# Shaping a minibinder around an arginine

An arginine on one of the target's helices meets a helix, a loop and a second helix of the starting binder, through packing, hydrogen bonds and a salt bridge. The target is a zinc/iron-chelating domain-containing protein from Desulfuromonadia, possibly a single domain of it, and the binder has 66 residues.

Target sequence: MPGLDNYRALLARIDEMCRATAERFHEEIVCRPGCDSCCRHLSIFAVEAAALTQALRELPVEQAQEIRSAAAQAAADGPCPLLKGGLCLLYRARPIICRTHGLPLLLIREGAKGVDFCPENFRGLTSIPGNAVLDLERLNEALATINALYLRSFPGPERLTLAQALLADSD

Starting binder: MTEEEEQISADARRMTAMFRFLIRYALKADSTGVDGYSAEEIERESEAFRELLESSVIFKKLRRRR

This is the structural model for those sequences.
Amino acid sequence: MPGLDNYRALLARIDEMCRATAERFHEEIVCRPGCDSCCRHLSIFAVEAAALTQALRELPVEQAQEIRSAAAQAAADGPCPLLKGGLCLLYRARPIICRTHGLPLLLIREGAKGVDFCPENFRGLTSIPGNAVLDLERLNEALATINALYLRSFPGPERLTLAQALLADSD
Amino acid sequence: MTEEEEQISADARRMTAMFRFLIRYALKADSTGVDGYSAEEIERESEAFRELLESSVIFKKLRRRR
Repeated sequence: MPGLDNYRALLARIDEMCRATAERFHEEIVCRPGCDSCCRHLSIFAVEAAALTQALRELPVEQAQEIRSAAAQAAADGPCPLLKGGLCLLYRARPIICRTHGLPLLLIREGAKGVDFCPENFRGLTSIPGNAVLDLERLNEALATINALYLRSFPGPERLTLAQALLADSD
Repeated sequence: MTEEEEQISADARRMTAMFRFLIRYALKADSTGVDGYSAEEIERESEAFRELLESSVIFKKLRRRR
């Protein structure tokens, strides 16, 4: 089984959904490249880390080394090591949470279902249609499944920090 | 090879097939209008997928470690 094919299928579907939602709600969604309020130093699944490592290998050596240097200096509770000047240095390889954070998400908090989204988005609406809301529980189940399948083929820790992922292939 | 390894491989194939269905048809809170599947069919398949995950040798091994 290819290690990243399932993850790429999920990414393609998520990007399609994000694009459709952004077109449908273009006046209600303000998320753009350059908006960095949610860019923290996260832990991600191993399969997501593998996709970042692949993207890093495809960069020119000087750019990849700049990213590795930032990762080596990243604080555990600080901003994302990929953030520079308000922009993500590996934007096209962003993990799932970085793609979905601004969208309406169905989630369970303290036993109750609710729709959550970036507070800058959807101002003025009292409800959001269910076909525009991403089911976070099902997304997490899909991603956890992909990660478990990935780890069967490529053993390692279930999750890594972004810094750990970016430094995994240094030397 | 071993019975456990054969079960893991079978589980992985089933999980891949059901995962592909889930990401295409079941990621929206309301999936109305998706390629002829009713909301009830999608919920039923999502529950079957969850049950597969809970019974899976792959996930049981990972979840039993501390």

That arginine is target R138. Replacements are always in the binder, and target residues are marked as such. All structures and binding effects are computed rather than measured, so they may be mistaken.

## 1. Position 19

Problem: Should F to L at position 19 be considered a predicted downgrade from the start?

Solution: No, an upgrade, and it is carried forward. In the first helix, F19 rests against target N6, L10, A142 and I146. Leucine keeps all but L10, while binder R20 and I23 gain packing on target A9 and R13, respectively. Some distant contacts lapse, but the smaller side chain may let this helix settle better.

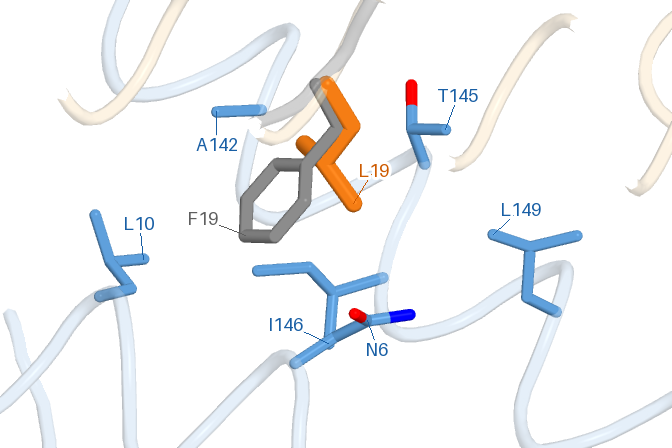
F to L at position 19, old side chain gray and new orange, with target residues including N6, L10, A142 and I146 in blue. The close-ups each come from a single predicted structure, whose polar contacts are dashed; a bond that most other predictions lack is treated as absent in the text.

## 2. Position 9

Problem: Is the binder predicted to bind better with S to E at position 9?

Solution: No, about the same, so S9 stays. Its hydrogen bond from the first helix to target R152 becomes a salt bridge. The cost of stripping water from the charges may offset their attraction.

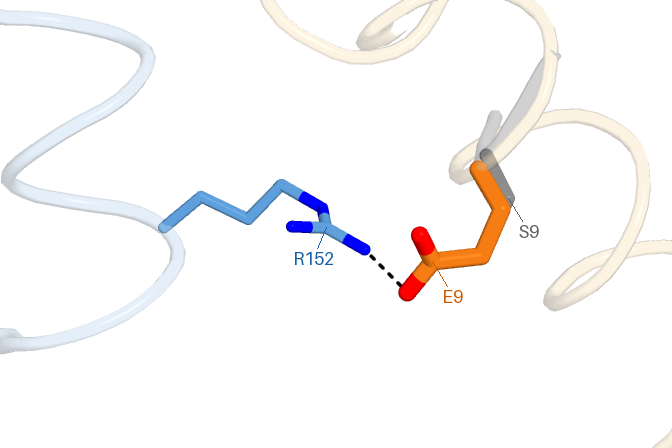
S to E at position 9, with target R152.

## 3. Positions 22 and 24

Problem: Would L to E at position 22 with R to W at position 24 be expected to bind less well than the best design so far?

Solution: Yes, far less well, and both are dropped. In the first helix, L22 lies against target R138 and A142, and the backbone of R24 hydrogen-bonds to target R13. The variant cannot be placed reliably, so no new contacts explain the loss or single out either replacement.

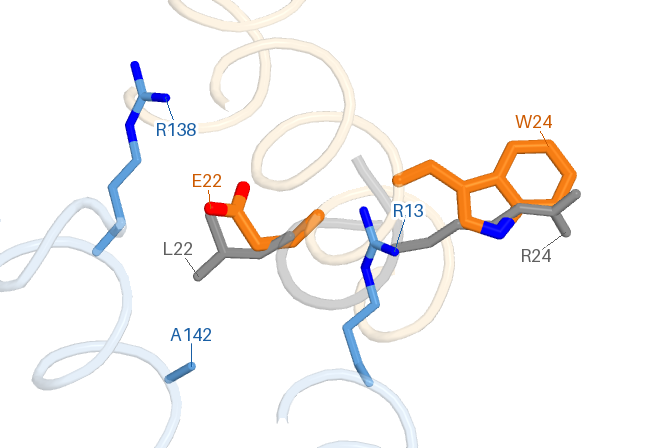
L to E at position 22 and R to W at position 24, laid onto the earlier pose, with target R13, R138 and A142.

## 4. Position 26

Problem: Summarise the predicted binding consequence of A to Q at position 26.

Solution: Greatly reduced binding, so glutamine is discarded. A26 sits in the loop after the first helix, its backbone hydrogen-bonded to target R138. The variant's position on the target is uncertain. One possibility is that this turn has no room for a long side chain.

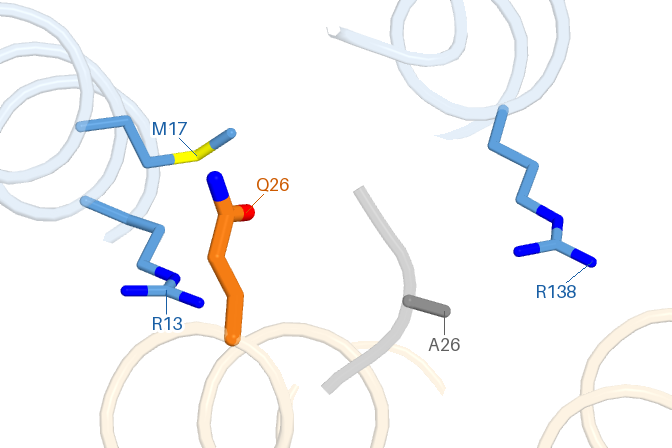
A to Q at position 26, laid onto the earlier pose, with target R13, M17 and R138.

## 5. Positions 22 and 28

Problem: What is the expected outcome of L to E at position 22 with K to E at position 28?

Solution: Probably diminished binding, and neither is kept. The binder docks differently. E22 leaves target R138 and A142 for target L106 and V133, near the like charge of target D135. In the loop, K28 touches target M17 and N131, whereas E28 finds no lasting partner. A charge may suit position 22 poorly, though the pair prevents assigning blame.

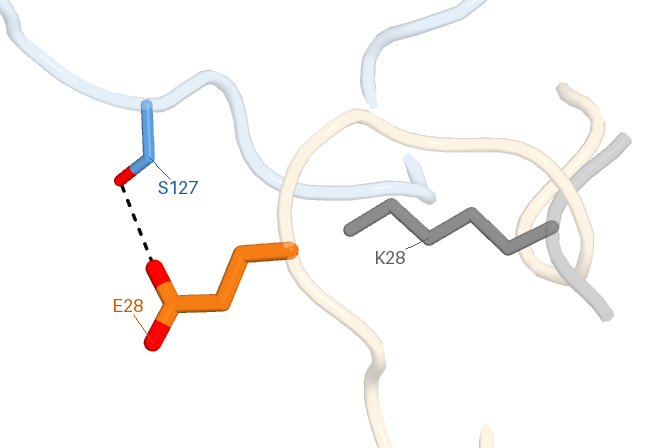
K to E at position 28, with the old binder laid onto the new pose and target S127 drawn.

## 6. Positions 29 and 42

Problem: Is A to L at position 29 with I to G at position 42 a predicted downgrade?

Solution: Yes, a downgrade, and both are dropped. Leucine keeps the loop's backbone hydrogen bond to target V133 but loses alanine's packing on target L106. In the second helix, I42 only grazes target R138, and glycine makes no steady contact. Extra bulk in the loop, a looser helix, or both could be responsible.

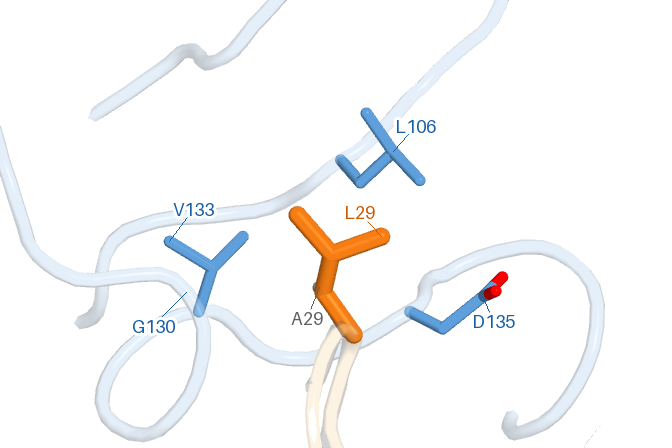
A to L at position 29, with target L106, G130, V133 and D135.

## 7. Position 42

Problem: Does modelled binding improve with I to R at position 42?

Solution: No, it worsens, so I42 stays. A marginal contact gives way to a positive charge beside target R138, and repulsion is the likely cause. Binder R20 also loses its hydrogen bond to target N6, although binder R50 regains a salt bridge with target E137.

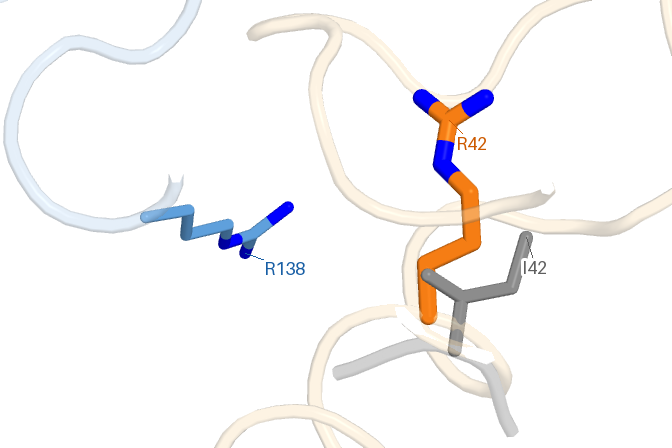
I to R at position 42, with target R138.

## 8. Position 26

Problem: Would A to G at position 26 weaken predicted binding?

Solution: No, the variant is expected to bind better and becomes the best design so far. The backbone hydrogen bond to target R138 persists. Binder R50 gains a salt bridge with target E137 and binder I58 reaches target A148, while the loop sheds some packing. With glutamine faring far worse than alanine, this turn seems to favor minimal bulk or glycine's wider range of backbone angles.

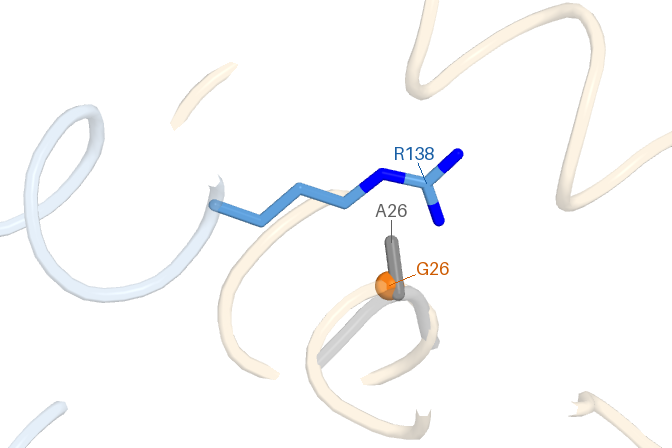
A to G at position 26, with target R138.

## 9. Position 23

Problem: Summarise the computed effect of I to L at position 23.

Solution: Reduced binding, so I23 stays. Both first-helix side chains touch target A9 and L10, and the backbone bond to target R13 survives, but leucine loses the packing against that arginine. Since the two are isomers, branching probably matters here.

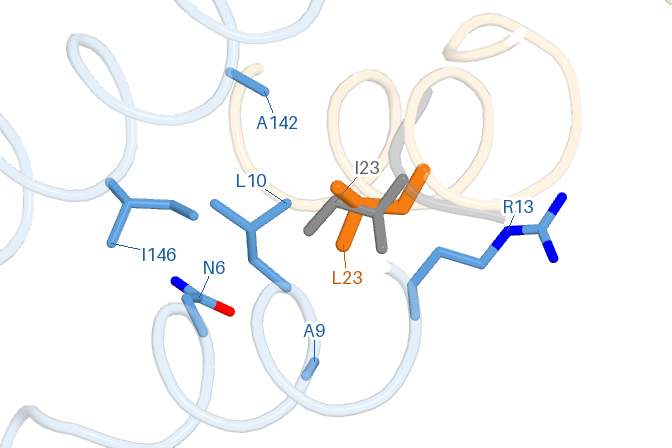
I to L at position 23, with target residues including A9, L10 and R13.

## 10. Positions 22 and 43

Problem: What is the expected outcome of L to R at position 22 with E to N at position 43?

Solution: Probably much diminished binding, and both are dropped. The second helix loses the salt bridge from E43 to target R138, and the binder shifts. R22 abandons leucine's contact with target A142 and pairs with target D135, but lies near the positive target K113 and R138. Both replacements plausibly make the binder less welcoming to that arginine.

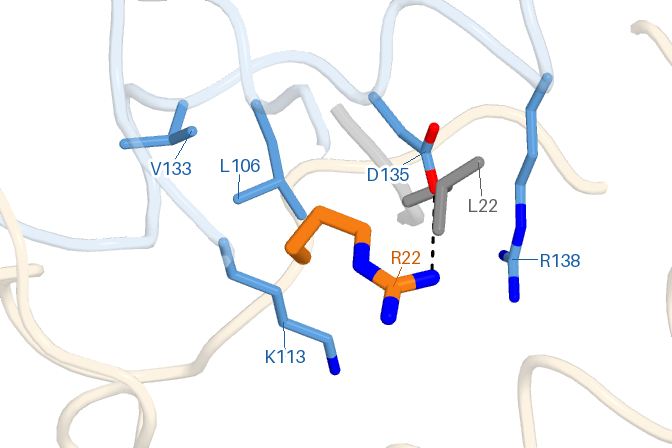
L to R at position 22, with the old binder laid onto the new pose and target L106, K113, V133, D135 and R138 drawn.

## 11. Positions 28 and 59

Problem: Should K to P at position 28 with F to M at position 59 count as a predicted downgrade?

Solution: No, an upgrade, and both are carried forward. Proline removes a positive charge near target R13, rests on target M17 instead of N131, and may stiffen the loop. In the third helix, position 59 moves from target A144 to A148. Elsewhere, binder M15 gains target L149, while binder L22 loses its packing. Neither replacement can be credited alone.

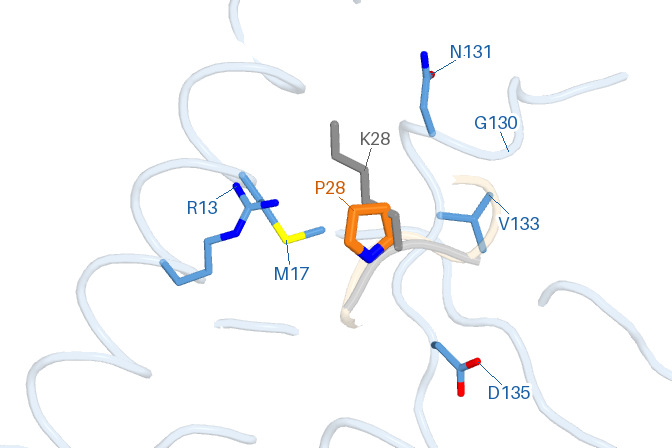
K to P at position 28, with target residues including R13, M17 and N131.

## 12. Positions 27 and 42

Problem: Is predicted binding better with L to Y at position 27 and I to Y at position 42?

Solution: No, far worse, and neither is kept. Loop residue L27 nestles among target M17, L134 and L139. Tyrosine keeps the last and reaches target L10, I14, R138 and A142, while binder G26 and S46 lose their hydrogen bonds to target R138. The ring may wedge the site apart. Binder Y42, like isoleucine, hardly meets the target, but it could still contribute.

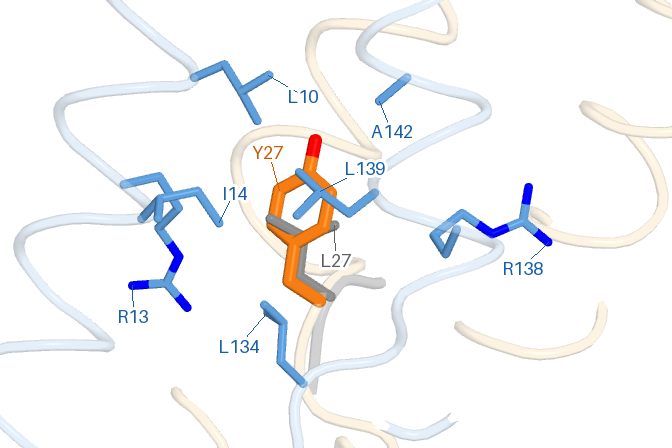
L to Y at position 27, with target residues including L10, I14, L134, R138 and L139.

## 13. Positions 8 and 46

Problem: Would I to E at position 8 with S to I at position 46 be expected to bind less well?

Solution: No, better, and both are carried forward. In the first helix, E8 keeps the packing on target R152 and adds a salt bridge. In the second, I46 gives up serine's hydrogen bond to target R138 but still lies against it. Binder L22 regains target R138 and A142. The gain could come from charge pairing, better nonpolar packing, or both.

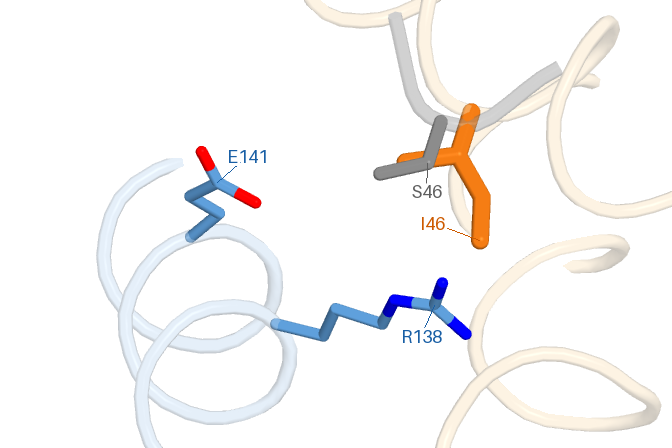
S to I at position 46, with target R138 and E141.

## 14. Positions 9 and 65

Problem: Summarise the predicted consequence of S to W at position 9 with R to Q at position 65.

Solution: Essentially unaltered binding, so neither is adopted. Tryptophan, like serine in this design, only brushes target R152. In the third helix, glutamine loses arginine's hydrogen bond to the backbone of target G156. Both positions appear peripheral, unless their effects cancel.

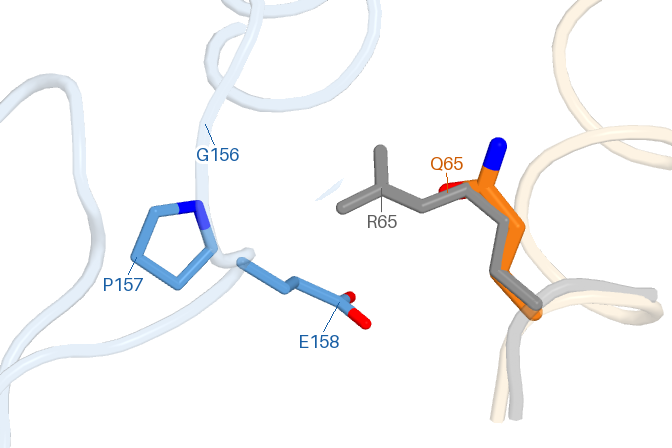
R to Q at position 65, with target G156, P157 and E158.

## 15. Positions 12 and 32

Problem: What is the expected outcome of A to D at position 12 with T to H at position 32?

Solution: Probably greatly diminished binding, and both are dropped. D12 turns packing on target R152 into a salt bridge, and H32 in the loop adds a hydrogen bond to target N131, so the local contacts do not explain the loss. Aspartate may destabilise the first helix. Elsewhere, binder K61 nears the like charge of target R152, and binder R50 loses its bridge to target E137.

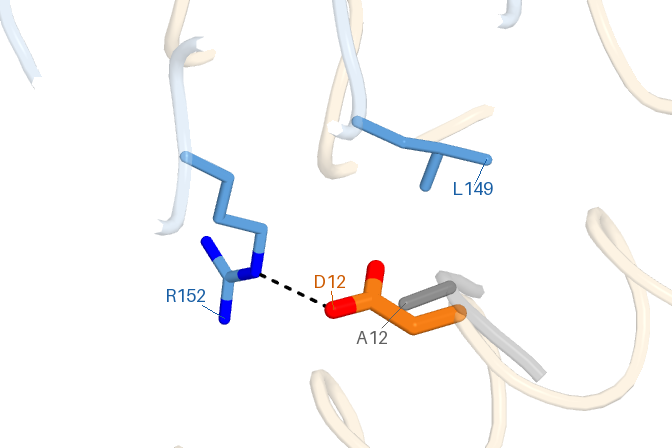
A to D at position 12, with target L149 and R152.

## 16. Position 20

Problem: Is R to P at position 20 a predicted downgrade from the best design so far?

Solution: No, essentially a lateral move, and R20 stays. Arginine hydrogen-bonds to target N6 and touches target A9, whereas proline holds neither. Proline usually strains a helix too. New contacts, such as binder L53 against target E141 and T145, may compensate, or arginine may simply contribute little.

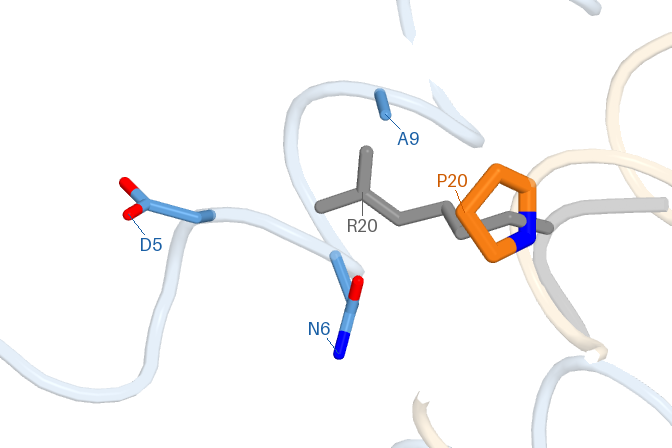
R to P at position 20, with target D5, N6 and A9.

## 17. Positions 20 and 62

Problem: Does modelled binding improve with R to L at position 20 and L to V at position 62?

Solution: No, it is about the same, and neither is adopted. L20 loses the hydrogen bond and only skims target N6 and A9, again suggesting a tolerant position. In the third helix, V62 keeps leucine's contact with target A148 but no longer reaches target E158.

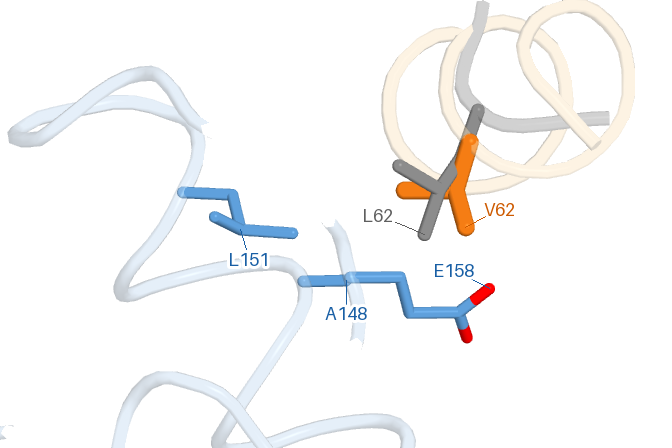
L to V at position 62, with target A148, L151 and E158.

## The best design and what the target wants

The best design overall is variant 13: MTEEEEQESADARRMTAMLRFLIRYGLPADSTGVDGYSAEEIEREIEAFRELLESSVIMKKLRRRR

It differs from the start by carrying E8, L19, G26, P28, I46 and M59. It is predicted to bind far better, and its interface is modelled with confidence.

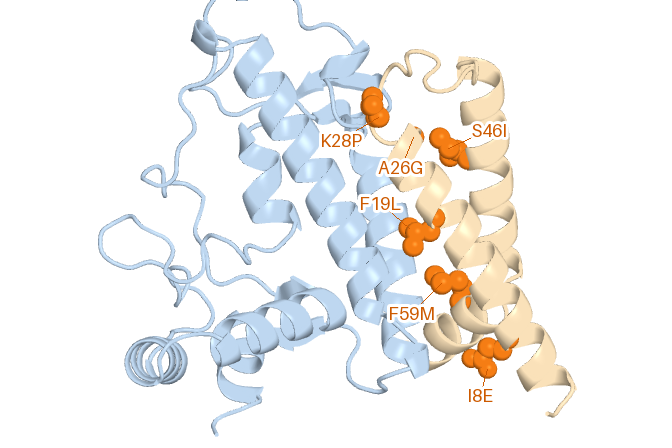
The final complex, target pale blue and binder pale orange, with side chains that differ from the start as orange spheres.

The predictions favor a nonpolar face on the first helix, where M15, L19, L22 and I23 cover target A9, L10, A142, T145 and I146. In the loop they favor glycine at 26, leucine at 27 and a small residue at 29, with backbone hydrogen bonds to target G130, V133, D135 and R138.

Around target R138, the preferred arrangement combines binder E43's negative charge with packing from binder L22, L27 and I46. Further out, binder R50 pairs with target E137 and E141, binder E8 pairs with target R152, and nonpolar binder residues 58, 59 and 62 cover target A148. Support for E8, P28, I46 and M59 comes only from paired replacements, while positions 9 and 20 appear tolerant.

The predictions disfavor glutamine at 26, leucine at 23 and arginine at 42. On the less certain evidence of paired replacements, they also disfavor either charge at 22, removing the acid at 43, added bulk at 27 or 29, and aspartate at 12.